The target was a DUF4468 domain-containing protein from Dysgonomonas: MPVMKNKYLLLSLFFSLFFVSLELQAQEDNVYIFDEFKNGKAVYKNGAIVSAKLNYDPLNQRMLFLSPSDNALLEIVNPSDISYINIEGRMFEQIKGNLFYERINYNNFIFYIQWRYKAVSEGKPSGYGMTSTTSAITSVSVINKEGRTIPLNVSEKFNYKPDNFYYIKINNTQKRFSSPDSLAKLFKAHKEEIKKYIKENKLDFGNPEDIKSAVEYCSQYTVK

The starting design was a minibinder of 86 residues: MTAAELLEEARREGSGPRQYSLKALLAMLKNGEIPDPEEVAELVRRRPKDEETRARLAREAFEIAFMPDREEALRKGRELVEELER

This is the structural model for those sequences.
């Protein structure tokens, strides 16, 4: 029964305290949305709810969970069977494969955040500019010298830079925005009010929290 | 009638867990409380609805519980309960 499994899991925790400490140190440099894998819930299209330890990897655009038996990092096998994943009150909607957008339901529209990172090669001036290339393939898939994880010195060769996309969705129409002007245009009758709010509050569209604030202000208005 | 009185009434009148849960759910919403969406989904799964409707309502319970606008979430929660009742 589940109670007997819980007792076994507690004994297993004594052995893994050492591993947990090592993994926590390694996870300080990860690009995941959460600082550690969190207890979350997957809401399936058929209405079923499954609990797991979850996190999101914006670099490889994938939802990950920890295997309950050995804490291995796993991708969800049939992610298209999932409608939403909720982690600490934040909702993530399945889009395609293991790609999930963060979703916030406002009265008149849905706000989507596509959390993204890209690797930018340091100090390599080329025809692609000073950051080297925005298309540099990141090898977050990890390989070490003995066929295990590549040490953190791989991250020293590349910097990771946020590159989020933001969307407003009404019915079946989804529109991307990336600037105060492009956001305000989605709310035609209130365009000047929205631009004024953003300017007066000094909201920086390079900062996701400031974009969330701007969109929350817009939520009082009807789109179109 | 207060939410506490409504909950007590539901306990006395409930002949099954489903009726008690609906009355309790409605009382919570009238008291300005957003119910735990997992509990709502459990109730939905036991309602005499077709499978597609139950799946939709269970998903909606989660969408409602995490809406930023609390007044709108309460309004939509009441609509969900009304659909559960028929």
């Amino acid at each position: 029964m589940p109670v007997m499994k819980n007792k076994y899991l507690l004994l297993s925790l004594f052995f893994s305290l050492f591993f947990v400490s090592l993994e926590l140190q390694a996870q300080e440099d990860n690009v995941y949305i959460f600082d550690e894998f969190k207890n979350g819930k997957a809401v399936y299209k058929n209405g079923a709810i499954v609990s797991a330890k979850l996190n999101y990897d914006p670099l490889n655009q994938r939802m990950l969970f920890l295997s309950p038996s050995d804490n291995a990092l796993l991708e969800i096998v049939n992610p298209s069977d999932i409608s939403y994943i909720n982690i600490e009150g934040r909702m993530f909607e399945q889009i395609k494969g293991n790609l999930f957008y963060e979703r916030i339901n406002y009265n008149n529209f849905i706000f989507y955040i596509q959390w993204r990172y890209k690797a930018v090669s340091e100090g390599k001036p080329s025809g692609y500019g000073m950051t080297s290339t925005t298309s540099a393939i990141t090898s977050v898939s990890v390989i070490n010298k003995e066929g295990r994880t590549i040490p953190l010195n791989v991250s020293e060769k590349f910097n990771y830079k946020p590159d989020n996309f933001y969307y407003i969705k009404i019915n079946n129409t989804q529109k991307r925005f990336s600037s105060p002007d492009s956001l305000a245009k989605l709310f035609k009758a209130h365009k000047e009010e929205i631009k004024k709010y953003i300017k007066e509050n000094k909201l920086d569209f390079g900062n996701p929290e400031d974009i969330k604030s701007a969109v929350e202000y817009c939520s009082q208005y009807t789109v179109k | 009638m207060t939410a506490a009185e409504l909950l007590e009434e539901a306990r006395r009148e409930g002949s099954g867990p489903r009726q008690y849960s609906l009355k309790a759910l409605l009382a919570m919403l009238k008291n300005g409380e957003i119910p735990d969406p997992e509990e709502v989904a459990e109730l939905v799964r036991r309602r005499p609805k077709d499978e597609e409707t139950r799946a939709r309502l269970a998903r909606e319970a989660f969408e409602i519980a995490f809406m930023p606008d609390r007044e709108e979430a309460l309004r939509k929660g009441r609509e969900l309960v009304e659909e559960l009742e028929r």

The site lay across several strands and loops of the target. Binder helix 4 covered its middle, setting Phe62 against target Val43 and Ile49 and Phe66 against target Asn86, Gly89 and Met91. Binder Glu38 and Glu63 formed salt bridges with target Lys41 and Arg103, respectively, and the loop after helix 4 met target Ile104, Tyr106 and Asn107.

All structures and outcomes here were computed rather than measured. Each candidate was built from, and compared with, the best design so far, called the template.

## Candidate 1: Asp69 to Leu

Changing binder Asp69 to Leu was predicted to diminish binding. This loop aspartate had rested against target Asn107 and hydrogen-bonded to it. A leucine side chain cannot make that bond, which may explain the loss, although the candidate could not be placed reliably on the target.

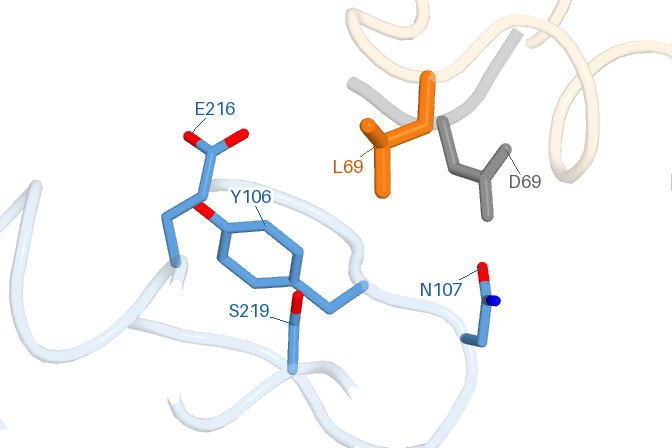
Asp69 to Leu, overlaid on the template's pose, with the old side chain gray, the new one orange, and target residues, including Tyr106 and Asn107, blue. In every panel, a dashed line is a polar contact in that particular model; a bond that most other predictions lack is treated as absent in the text.

## Candidate 2: Ala55 to Gly

With Ala55 changed to Gly in helix 4, the binder was predicted to bind better. Alanine had pressed against target Asn46, whereas glycine only grazed the target from Lys45 to Gly47, and binder Glu51 now reached Asn46. Glycine usually costs a helix some stability, but removing the methyl group may have let this one settle more comfortably. This candidate became the template.

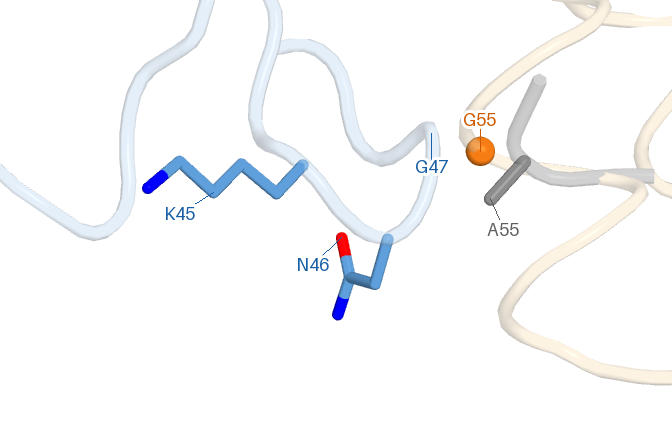
Ala55 to Gly beside target Lys45, Asn46 and Gly47.

## Candidate 3: Arg59 to Leu

The change of binder Arg59 to Leu greatly reduced predicted binding. From helix 4, the arginine had lain against target Ser83 and Tyr84. Leucine is shorter and uncharged, and probably suited these hydroxyl-bearing neighbours poorly, but no dependable arrangement of the complex emerged to confirm this.

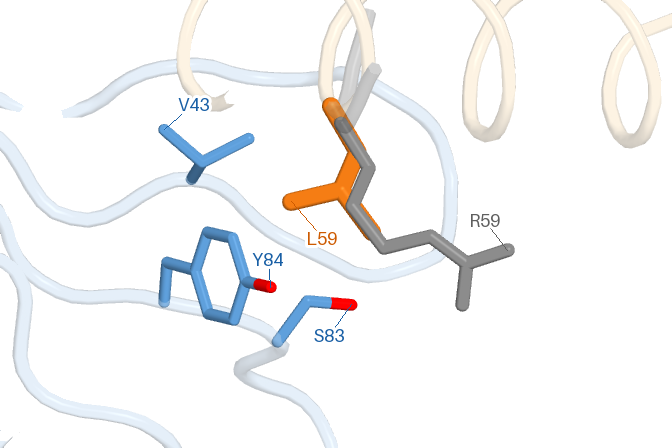
Arg59 to Leu with target Val43, Ser83 and Tyr84.

## Candidate 4: Arg56 to Trp

Changing Arg56 to Trp, also in helix 4, gave a binder predicted to bind far worse. The arginine had no consistent partner on the target and the candidate's placement was uncertain, so contacts did not explain the result. Trading a charge for a bulky ring may have disturbed the binder itself.

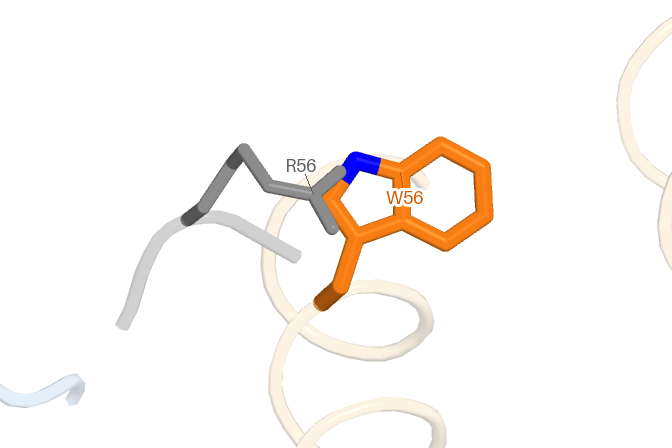
Arg56 to Trp, overlaid on the template's pose, with no target residue near enough to draw.

## Candidate 5: Glu51 to Arg

Predicted binding fell sharply when binder Glu51 was changed to Arg. In the template, this helix 4 glutamate touched target Asn46 and hydrogen-bonded to it. Arginine reverses the charge and donates hydrogen bonds where glutamate accepts them, so it plausibly broke that pairing, though its own contacts could not be established.

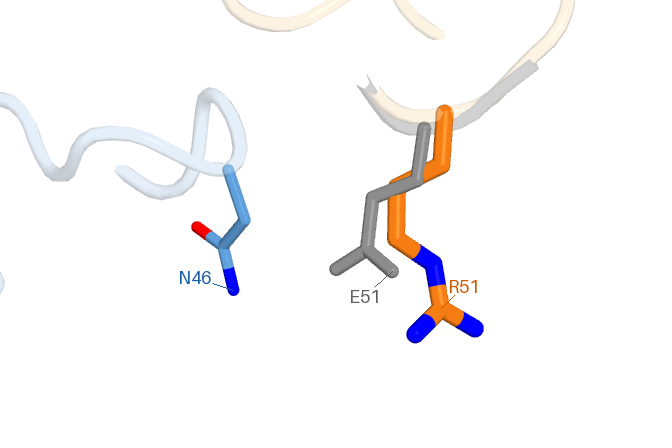
Glu51 to Arg next to target Asn46.

## Candidate 6: Met67 to Ala

Trimming binder Met67 to Ala was predicted to diminish binding greatly. Sitting in the loop after helix 4, the methionine had only brushed target Asn105, Tyr106 and Asn107, and the alanine version found no convincing fit. Such light contact hardly accounted for the loss; perhaps the long side chain also supported the binder's loop.

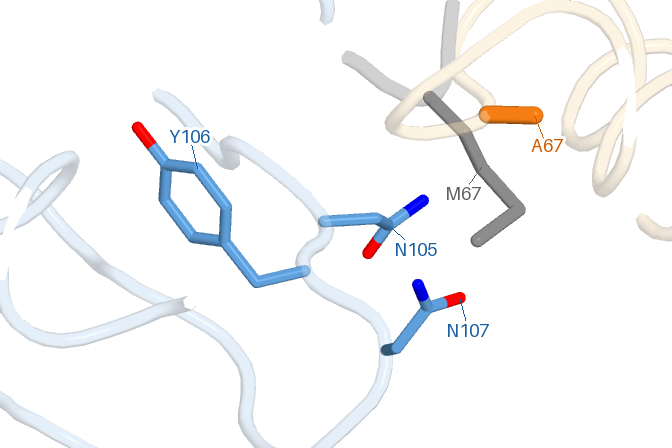
Met67 to Ala near target Asn105, Tyr106 and Asn107.

## Candidate 7: Ala58 to Ile

Enlarging binder Ala58 to Ile, in helix 4, was predicted to boost binding. Both residues lay against target Gly47, and because glycine has no side chain, the larger isoleucine may have covered its exposed backbone more fully. Binder Arg45 also recovered a hydrogen bond to that backbone, seen in the starting design. In exchange, binder Arg59 lost touch with target Tyr84, and binder Phe62 with target Asn86 and Met91. Ile58 joined Gly55 in the template.

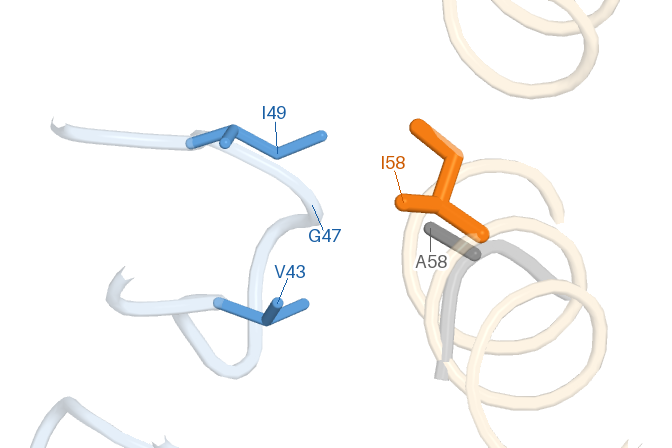
Ala58 to Ile with target Val43, Gly47 and Ile49.

## Candidate 8: Gly55 to Glu

With Gly55 changed to Glu, the binder was predicted to bind far worse. The glycine had skimmed target Lys45, Asn46 and Gly47, and the new complex was too uncertain to interpret. Since alanine had also fared worse than glycine, limited room seemed a likely cause, outweighing any attraction between glutamate and the lysine.

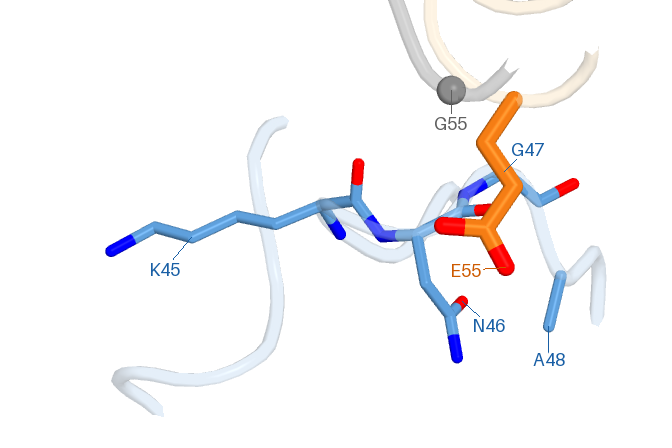
Gly55 to Glu, overlaid on the template's pose, beside target Lys45, Asn46, Gly47 and Ala48.

## Candidate 9: Leu43 to Ala and Phe66 to Tyr

Two binder changes, Leu43 to Ala and Phe66 to Tyr, together improved predicted binding. Position 43, in helix 3, made no lasting contact with the target before or after. In helix 4, tyrosine kept the aromatic ring against target Asn86, Gly89 and Met91 while adding a hydroxyl, which might suit that partly polar patch. The unchanged contacts did not explain the gain, and neither change could be credited alone. Both entered the template.

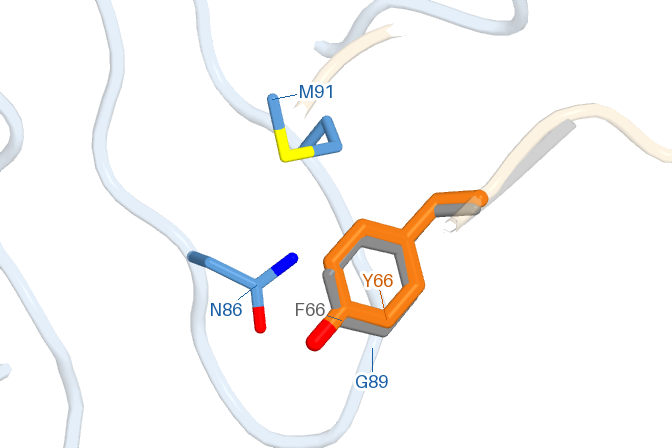
Phe66 to Tyr with target Asn86, Gly89 and Met91.

## Candidate 10: Asp69 to Thr

Changing binder Asp69 to Thr left predicted binding much reduced. The hydrogen bond and packing with target Asn107 disappeared, leaving only a glancing contact with target Tyr106. Threonine is polar, so polarity alone was apparently insufficient. Together with the leucine result, this suggested that aspartate's shape or charge mattered.

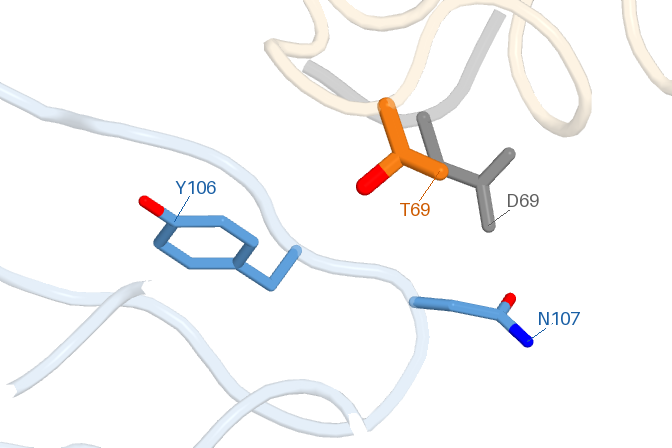
Asp69 to Thr near target Tyr106 and Asn107.

## Candidate 11: Ala41 to Trp

The candidate that changed binder Ala41 to Trp, in helix 3, was predicted to bind far worse. Alanine had scarcely reached target Ile49, while tryptophan lay against both Gly47 and Ile49, and binder Phe62 picked up target Asn86. However, binder Arg45 lost its hydrogen bond to the target Gly47 backbone, and binder Met67 left target Asn105. The large ring seemed to gain contact at the expense of more useful interactions.

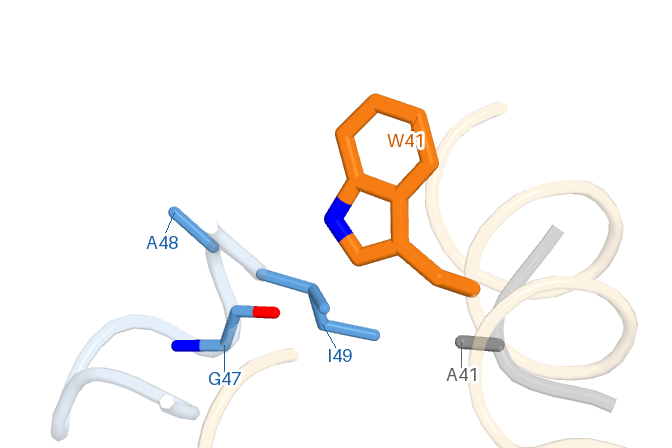
Ala41 to Trp beside target Gly47, Ala48 and Ile49.

## Candidate 12: Gly55 to Glu and Phe62 to Ala

Changing binder Gly55 to Glu and Phe62 to Ala was predicted to diminish binding severely. The binder shifted, with Glu55 meeting target Lys45 and position 62 leaving target Val43 and Ile49 for Tyr84 and Met91. Binder Arg45 and Arg59 both lost their hydrogen bonds to the target backbone, and new contacts, including a hydrogen bond from binder Tyr66 to target Asn86, did not compensate. Removing the ring from a hydrophobic patch probably hurt, but Glu55 had already been damaging alone, so the cost of Ala62 remained unknown.

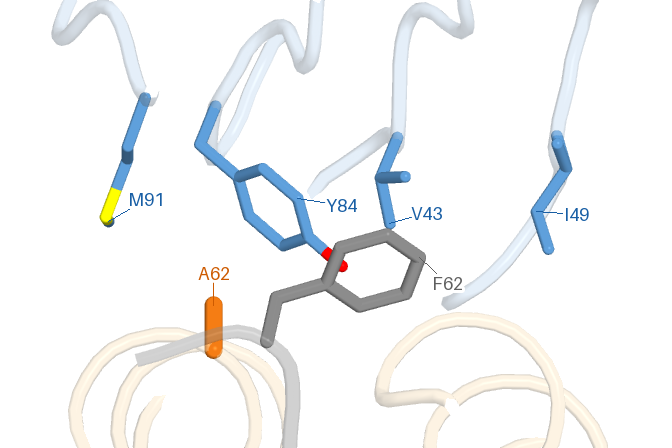
Phe62 to Ala with target Val43, Ile49, Tyr84 and Met91.

## Candidate 13: Glu38 to Trp and Arg59 to Leu

When binder Glu38 was changed to Trp and Arg59 to Leu, predicted binding dropped steeply. Glu38, in helix 3, had touched target Ile49 and formed a salt bridge with Lys41. Arg59 had contacted target Ser83 and hydrogen-bonded to the Lys45 backbone. Neither replacement could reproduce its predecessor's polar interaction, and no trustworthy placement was found. Leu59 had been costly by itself, so the tryptophan's share was unclear.

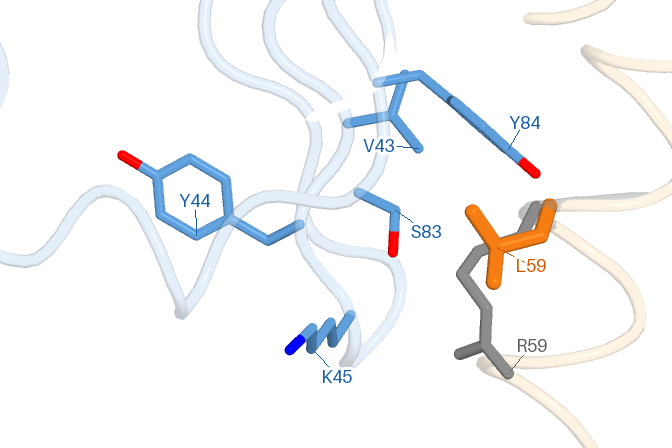
Arg59 to Leu, overlaid on the template's pose, among target residues including Lys45, Ser83 and Tyr84.

## Candidate 14: Glu38 to Asp and Asp69 to Thr

With Glu38 changed to Asp and Asp69 to Thr, the binder was predicted to bind much worse. The shorter Asp38 kept the salt bridge to target Lys41 but no longer reached Ile49. Binder Thr69 again gave up target Asn107 for a faint touch on Tyr106. That change alone had caused a large loss, so this pair said little about Asp38.

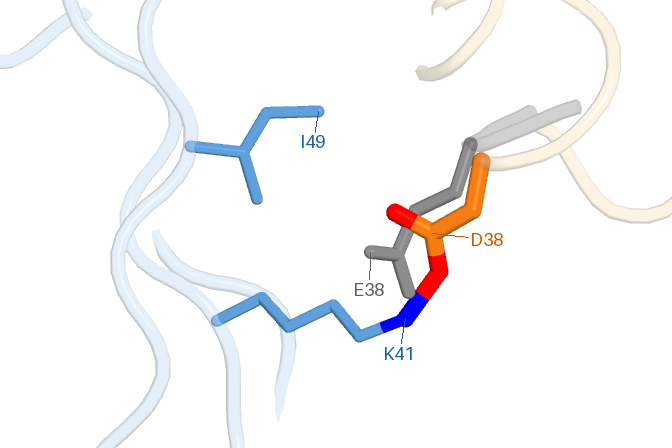
Glu38 to Asp near target Lys41 and Ile49.

## Candidate 15: Glu72 to Thr

Changing binder Glu72 to Thr, in helix 5, left predicted binding essentially unchanged. Threonine stayed against target Asn107 and added a hydrogen bond to it. Surface hydrogen bonds often bring little net benefit because they replace bonds to water, which may have applied here. The template kept Glu72.

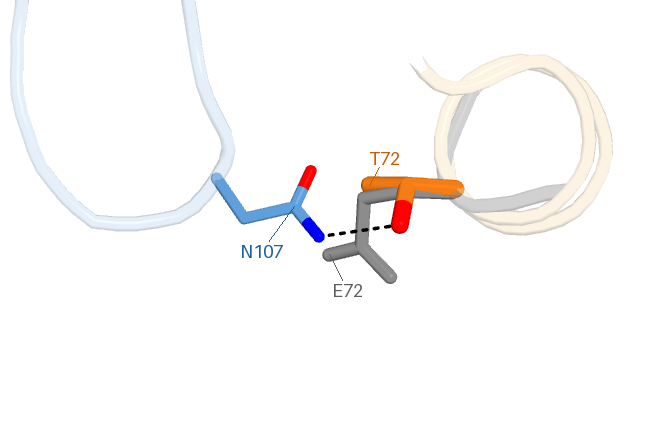
Glu72 to Thr next to target Asn107.

## Candidate 16: Tyr66 to Ser and Met67 to Asn

The neighbouring binder changes Tyr66 to Ser and Met67 to Asn strongly reduced predicted binding. Tyrosine had covered target Asn86, Gly89 and Met91, and methionine by now rested on target Asn105. Two smaller polar side chains presumably could not replace that packing, but the modelled complex was unreliable and their effects could not be separated.

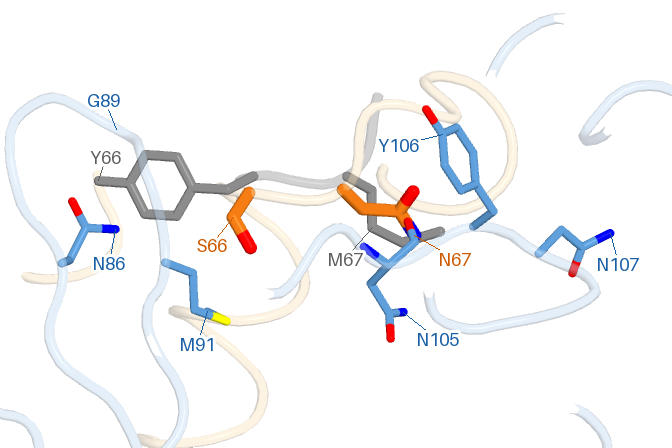
Tyr66 to Ser and Met67 to Asn among target residues including Asn86, Gly89, Met91 and Asn105.

## The resulting design

Candidate 9 was the best overall, and it was predicted to bind far better than the starting design, with a confidently modelled interface. It carried Leu43 to Ala, Ala55 to Gly, Ala58 to Ile and Phe66 to Tyr.

Its sequence was: MTAAELLEEARREGSGPRQYSLKALLAMLKNGEIPDPEEVAEAVRRRPKDEETRGRLIREAFEIAYMPDREEALRKGRELVEELER

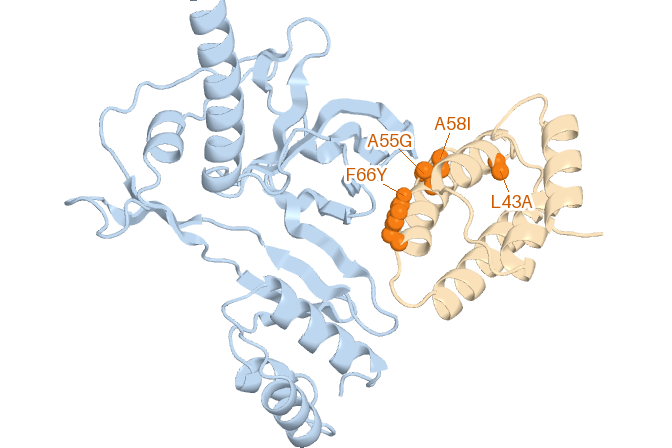
The whole final complex, with the target pale blue, the binder pale orange, and side chains that differ from the start as orange spheres.

## What this target wanted

The predictions favored a largely hydrophobic centre on binder helix 4: Ile58 over target Gly47 and Ile49, Phe62 on target Val43 and Ile49, and an aromatic ring at position 66 over target Asn86, Gly89 and Met91. Where that helix passed target Asn46, glycine at position 55 did best. Binder Met67 and Pro68 extended the packing across target Ile104 to Tyr106.

Around this centre, they favored keeping specific polar partners: binder Asp69 for target Asn107, Arg59 for the target Lys45 backbone and Ser83, and Glu51, which met target Asn46 in an earlier template. The salt bridges of binder Glu38 and Glu63, and the bond from binder Arg45 to the target backbone, were also in the best design, though none of those residues was changed alone. Binder position 72 accepted either glutamate or threonine.

The predictions argued against tryptophan at binder positions 41 and 56, glutamate at 55, uncharged replacements at 59 and 69, reversing the charge at 51, and shrinking Met67. An added contact was not enough to improve predicted binding, particularly when established hydrogen bonds were lost along with it.